The target is a bacterial hotdog fold thioesterase: MVQTIGIEYTAIGDDYLTAIMPVDRRTKQPAGLLHGGASVALAETLGSVASYLCVDAQQYDCVGLEINASHLRAVREGTVRGTARPIKLGKRMHVWEIKISDDRQRLVCVSRLTVAVVPKNNHNT

The starting binder is a nanobody: QVQLQESGGGLVQAGGSLRLSCAASGYTDGILWEGWYRQAPGKEREFVAAILLRIVAVYADSVKGRFTISRDNAKNTVYLQMNSLKPEDTAVYYCAARGQLFESSEYWGQGTQVTVSS

The predicted pose of the binder on its target:
Amino acid sequence: MVQTIGIEYTAIGDDYLTAIMPVDRRTKQPAGLLHGGASVALAETLGSVASYLCVDAQQYDCVGLEINASHLRAVREGTVRGTARPIKLGKRMHVWEIKISDDRQRLVCVSRLTVAVVPKNNHNT
Amino acid sequence: QVQLQESGGGLVQAGGSLRLSCAASGYTDGILWEGWYRQAPGKEREFVAAILLRIVAVYADSVKGRFTISRDNAKNTVYLQMNSLKPEDTAVYYCAARGQLFESSEYWGQGTQVTVSS
Repeated sequence: MVQTIGIEYTAIGDDYLTAIMPVDRRTKQPAGLLHGGASVALAETLGSVASYLCVDAQQYDCVGLEINASHLRAVREGTVRGTARPIKLGKRMHVWEIKISDDRQRLVCVSRLTVAVVPKNNHNT
Repeated sequence: QVQLQESGGGLVQAGGSLRLSCAASGYTDGILWEGWYRQAPGKEREFVAAILLRIVAVYADSVKGRFTISRDNAKNTVYLQMNSLKPEDTAVYYCAARGQLFESSEYWGQGTQVTVSS
């Protein structure tokens, strides 16, 4: 999915991960605007990767439990930029805020992702 | 605990290619982020590219489409393939590695010089 809809990571810092996604035939709805579901796919992708960066990935999986999104601005062309930042990083649960902006840095979508941190079952081998 | 050794720098003509290597040794189990920064004389160090979780590539806008980061997991080595080099790519390139995002475990190589002549 990430490669198919053109998500490209562009920055990582101490407490954030940033990616861009094109607004084109891969991500548009029939009326020619960025599909809200594509924004949610960007948000889920960012929060999921960020969660794996916060755990011992050899011993734990990060599983998305719930995502919500508010779609605040239509986008017709160009790119959108999403940044994930933590709201909470617990032992068993992460909560991420993802803000997605257009080329003019105007807010397009705000999302919250809840991620479960679960042990892997096959570290015995 | 982790040592990083860069290699592959040198002098190349504009439009040419170089491949940098960063071999990691020591206790690497906790490394989740590996990447490259560069610093030209008189400028601040800038991000170039990273590989996250051994699979997810991140590129600065200035190098996207020209540089490719990859990893050989068996050798614990990260590569930066640099194509279509420009004089403005001239810098010391540093390999860096990090553990979990909030633990601040950060390791750096000594750097390798890349010089692109016009």

Residues are numbered sequentially along each chain, not by an antibody scheme. The site includes a target strand from Glu8 to Ile12, an acidic loop at Asp14 and Asp15, and a helix whose Tyr52, Leu53 and Cys54 lead into another loop. The binder's CDR2 meets both strand and helix, while CDR1 and CDR3 gather around the helix end. All structures and binding effects here come from computation rather than measurement. Each variant is built on and compared with the incumbent, the best design so far.

The L32N/Q100K variant is predicted to leave the binder better able to bind the target. In CDR1, Leu32 only rests against target Leu53, whereas Asn32 keeps that contact and hydrogen-bonds to the backbone of target Leu53 and Val55. In CDR3, Lys100 retains glutamine's contacts with target Cys54 and Val55 and also reaches Asp56, whose charge complements its own. Either substitution could explain the gain, and both are carried forward.

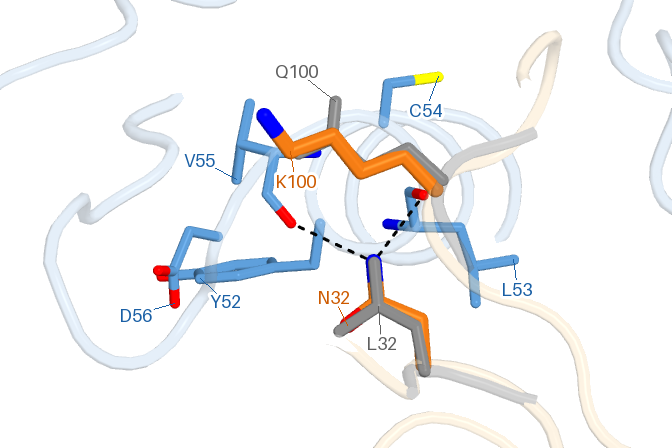
L32N/Q100K beside target Tyr52 through Asp56, with old side chains in gray, new ones in orange and target residues in blue. Dashes in these pictures mark polar contacts in a single prediction; only those that persist from model to model count as bonds in the text.

Were the binder to take on N32Y, the expected result would be a loss of binding. Tyr32 lies against target Leu53 and Val55 and hydrogen-bonds to the backbone from Val55 to Ala57, but gives up asparagine's bond to Leu53. The placement of a bond may matter more than the breadth of contact.

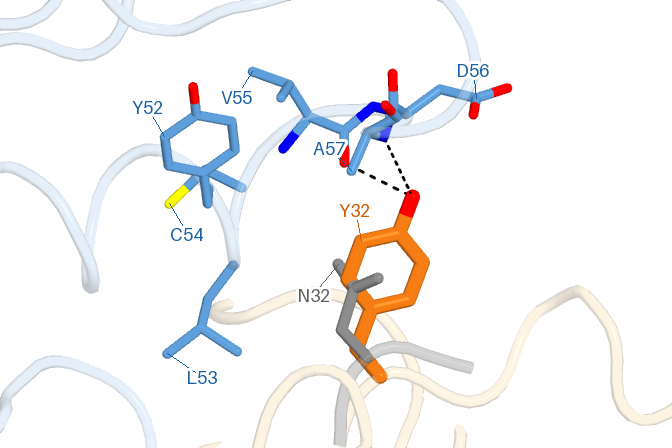
N32Y beside target Tyr52 through Ala57.

The binder bearing N32G is predicted to stick less well than the incumbent. Without a side chain, Gly32 loses the hydrogen bonds and only grazes target Leu53. Binder Asp29 also comes near target Asp56, where like charges may repel.

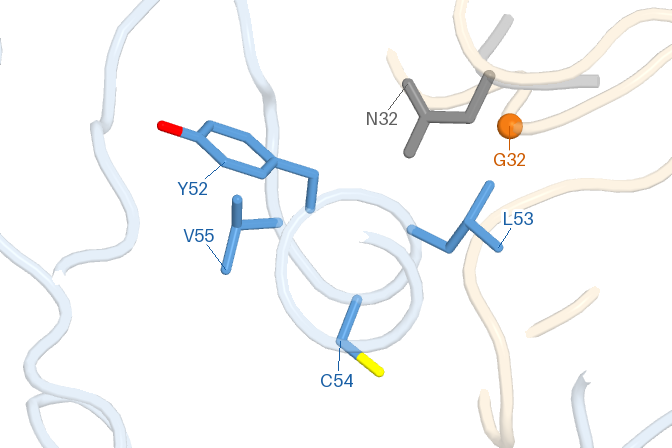
N32G beside target Tyr52 through Val55.

The E34I/K100V variant is computed to leave the binder less able to bind. Neither glutamate nor isoleucine at CDR1 position 34 contacts the target consistently. The short, uncharged Val100 keeps target Cys54 and Val55 but loses Asp56, and binder Leu101 loses target Asp14. These losses are a plausible cause, although an indirect effect of E34I cannot be excluded.

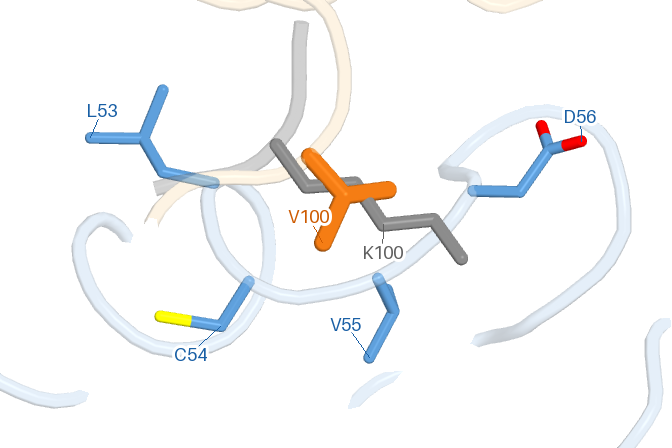
K100V beside target Leu53 through Asp56.

Were the binder to adopt L53V in CDR2, its predicted binding would weaken. Valine touches target Tyr52 and Leu53 just as leucine does, and binder Val56 even gains target Val49. The contacts alone do not explain the result.

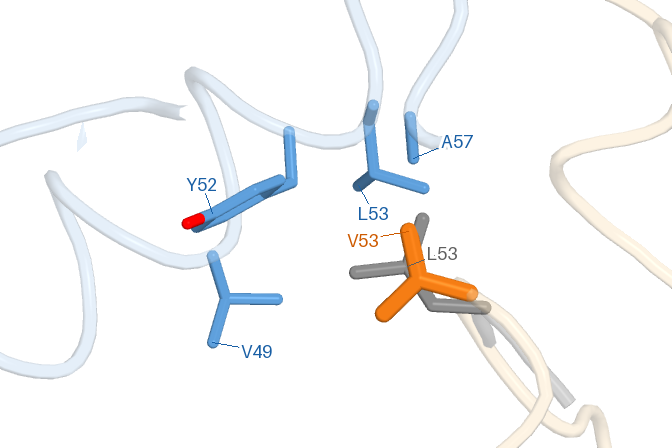
Binder L53V beside target Val49, Tyr52, Leu53 and Ala57.

With D29Y/L101V, the modelled binder holds the target less well than the incumbent. In CDR1, Tyr29 trades a marginal contact with target Gln58 for packing against Asp56. In CDR3, Val101 preserves the backbone hydrogen bond to target Leu53 but exchanges Asp14 and Cys54 for Ile12, while binder Phe102 shifts from target Pro86 to Tyr16. The loop may be seated less well, though neither substitution is tested alone.

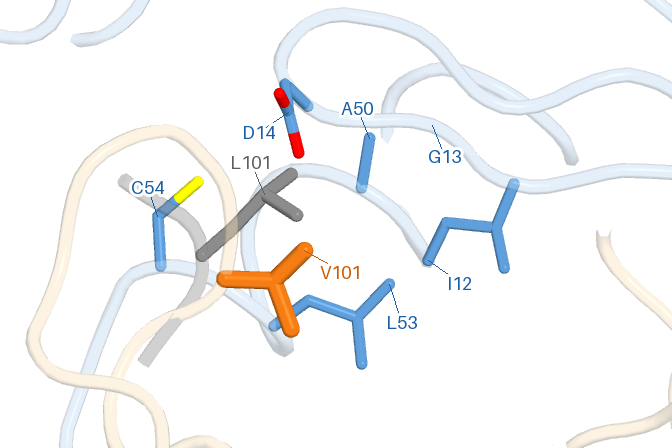
L101V beside target Ile12, Asp14, Leu53 and Cys54.

The W33L variant is expected to leave the binder better able to bind. At this CDR1 position both tryptophan and leucine meet target Ile12, and binder Leu52 now loses its contact with that residue. No new contact accounts for the gain, but a smaller aliphatic side chain may fit more easily against isoleucine. W33L joins L32N/Q100K in the incumbent.

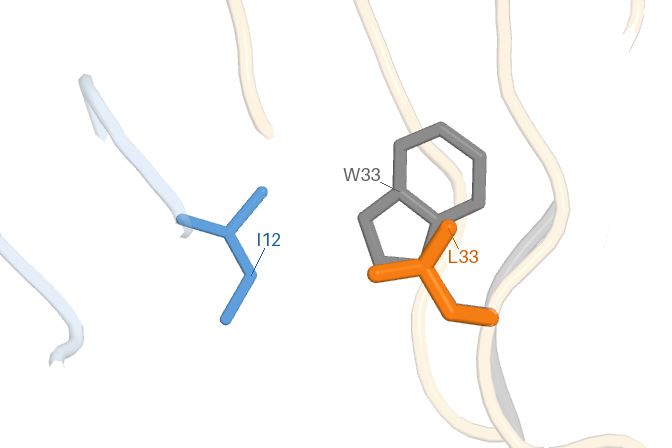
W33L beside target Ile12.

Were the binder to take on L53V/R54F, the result would be a large predicted loss of binding. Binder Val53 keeps target Tyr52 but trades Leu53 for Ala57. Next to it, Phe54 only brushes target Gln58, where arginine had no regular partner. Binder Leu52 regains target Ile12, yet Asn32 no longer packs against target Leu53. Poorer coverage of that hydrophobic helix residue may explain the cost.

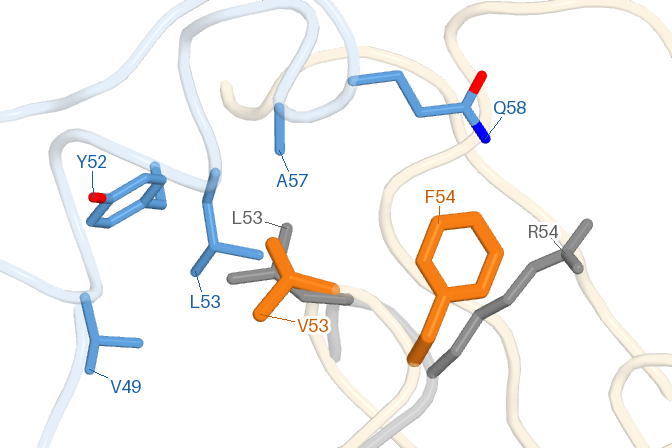
L53V/R54F beside target Tyr52, Leu53, Ala57 and Gln58.

The binder bearing L101P is predicted to stick far worse than the incumbent. Leu101 sits against target Asp14, Leu53 and Cys54 and forms a backbone hydrogen bond with Leu53. The proline variant cannot be placed reliably, so its contacts are unknown. Proline lacks an amide hydrogen and restricts the backbone, which probably disrupts both bond and packing.

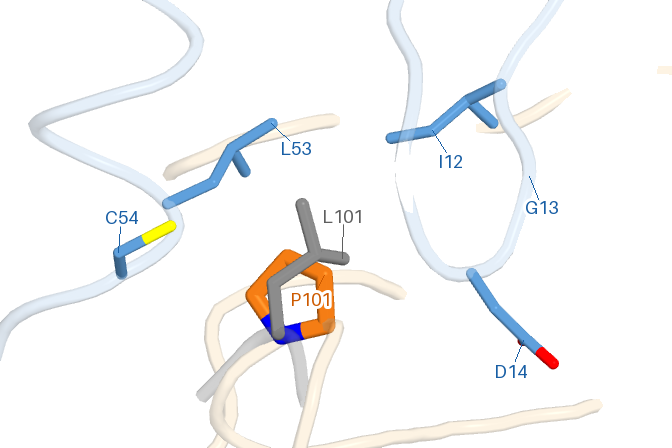
L101P with target Ile12, Asp14, Leu53 and Cys54.

The R54F/L101P variant is computed to leave the binder far less able to bind. Again no dependable arrangement of the complex emerges. L101P alone produces a large loss, and phenylalanine at binder position 54 offers no evident rescue.

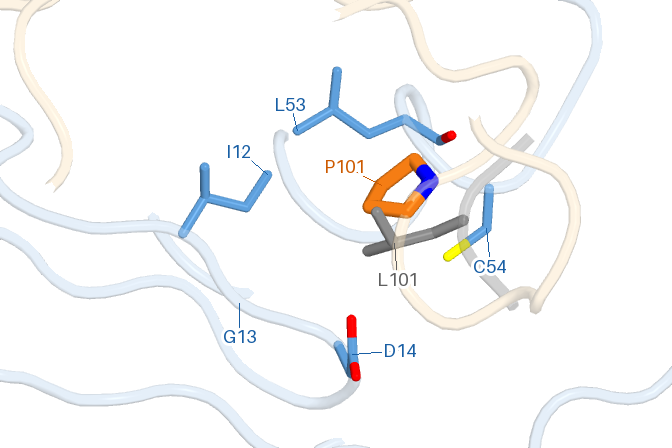
The L101P substitution of R54F/L101P, with target Ile12, Asp14, Leu53 and Cys54.

Were the binder to acquire V56I/L101P, a loss of binding would be expected. Pro101 touches only target Leu53, without the backbone bond, and binder Lys100 loses target Asp56. In CDR2, the longer Ile56 keeps target Tyr9 and adds Val49, while binder Leu52 and Phe102 gain target Ile12 and Trp96, respectively. This extra packing may be why the loss is milder than with proline alone.

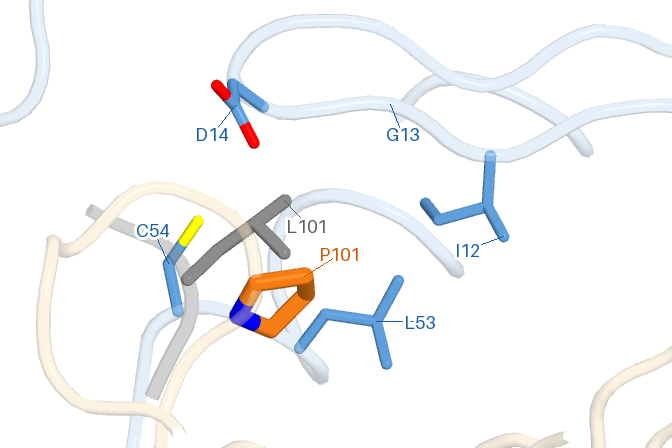
The L101P substitution of V56I/L101P, with target Ile12, Asp14, Leu53 and Cys54.

The binder bearing L53V, now alongside Leu33, is modelled as sticking less well than the incumbent. This time valine keeps target Tyr52 but loses target Leu53, although binder Val56 again gains target Val49. Losses in both backgrounds suggest that leucine's longer reach fits the helix surface better.

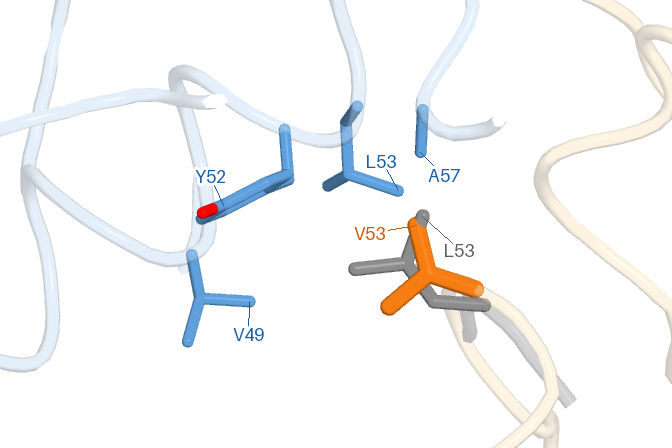
Binder L53V with target Val49, Tyr52, Leu53 and Ala57.

The L53V/L101V variant is predicted to leave the binder much less able to bind. Binder Val53 touches only target Tyr52. Val101 keeps its backbone bond but trades target Asp14 and Cys54 for Ile12, and binder Lys100 loses target Asp56. The loss exceeds that of L53V alone, suggesting that the side chain at 101 matters as well as its backbone.

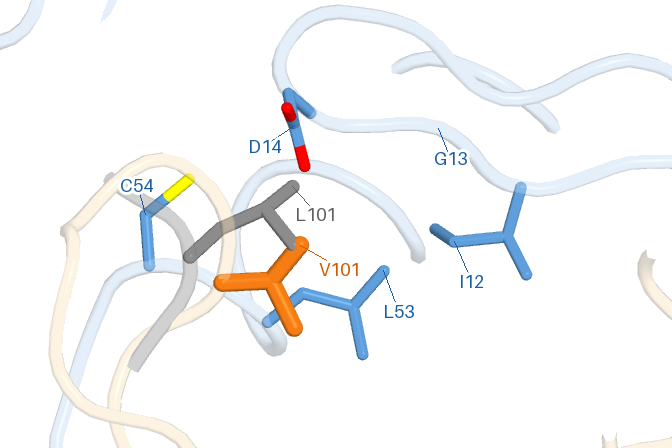
L101V with target Ile12, Asp14, Leu53 and Cys54.

Were the binder to take on V58A, its computed binding would fall. In CDR2, Val58 spans target Tyr9, Thr10 and Ala11, whereas alanine reaches only Tyr9. Valine's branched side chain probably helps seat the binder against this strand.

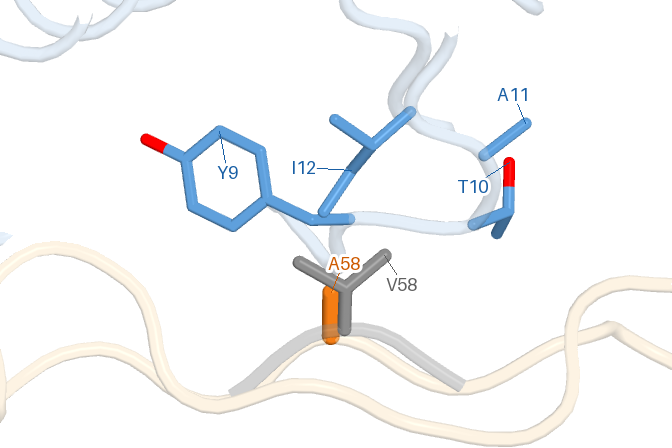
V58A beside target Tyr9 through Ile12.

The binder bearing N32Y/K100R is expected to stick far worse than the incumbent. Tyr32 bonds to the backbone of target Val55 and Ala57 but again forfeits the bond to Leu53. Arg100 preserves the positive charge yet trades target Asp56 for Leu53, and binder Leu52 regains target Ile12. Arginine may add to tyrosine's cost, but N32Y alone was tested before W33L, so the comparison is imperfect.

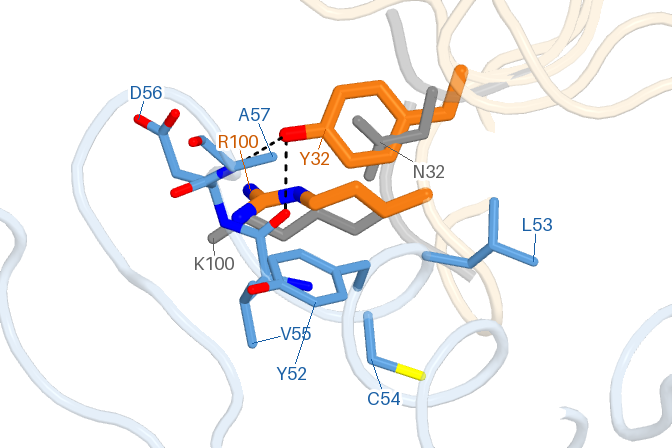
N32Y/K100R beside target Tyr52 through Ala57.

The A57L/V58A variant is predicted to leave the binder far less able to bind. In the incumbent, binder Ala57 only skims target Tyr9, while Val58 covers the strand. The variant's position on the target is too uncertain to assign contacts. A bulkier residue at 57 may compound the packing loss seen with V58A.

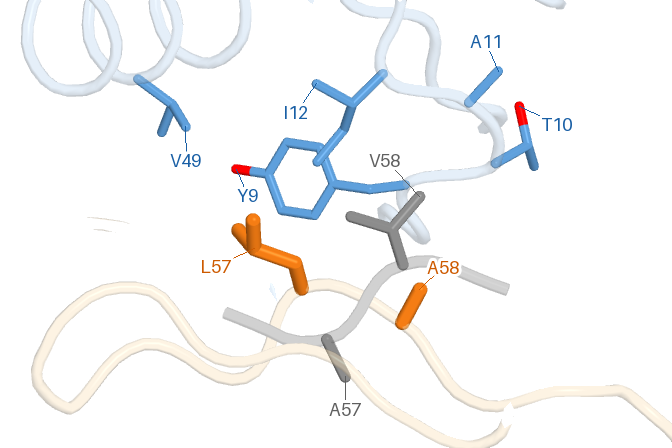
A57L/V58A with target Tyr9 through Ile12 and Val49.

The best design carries L32N/W33L/Q100K and is predicted, with a confidently modelled interface, to bind far better than the start: QVQLQESGGGLVQAGGSLRLSCAASGYTDGINLEGWYRQAPGKEREFVAAILLRIVAVYADSVKGRFTISRDNAKNTVYLQMNSLKPEDTAVYYCAARGKLFESSEYWGQGTQVTVSS

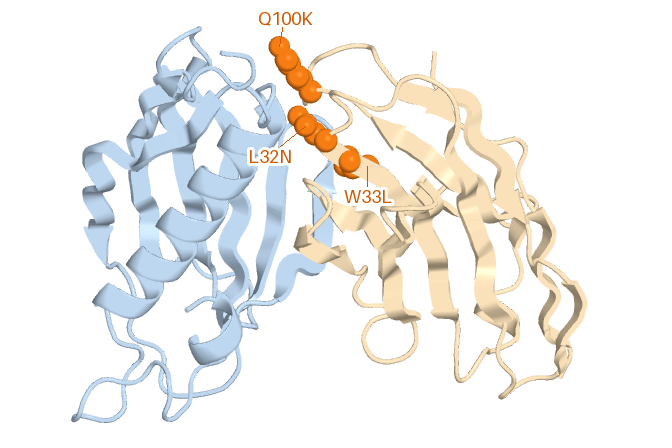
The final complex, with the target in pale blue, the binder in pale orange and the L32N/W33L/Q100K side chains as orange spheres.

The predictions favor a binder that surrounds target Leu53 with hydrophobic side chains and hydrogen-bonds to the backbone at the helix end. Leucines at binder positions 53 and 101 provide packing, while Asn32 and the backbone of Leu101 provide the bonds. Lysine at 100 reaches target Asp56, though its own contribution is never isolated. Along the target strand, leucine is preferred to tryptophan at binder position 33, and valine to alanine at 58.

Other modelled contacts remain untested by substitution. Binder Tyr59 pairs with the backbone of target Tyr9, and binder Phe47 and Phe102 add aromatic packing. Binder Asp61, Lys64 and Arg98 form salt bridges with target Arg81, Glu8 and Asp14, respectively. The predictions argue against glycine or tyrosine at binder position 32, shorter side chains at 53, 58 and 101, and especially proline at 101.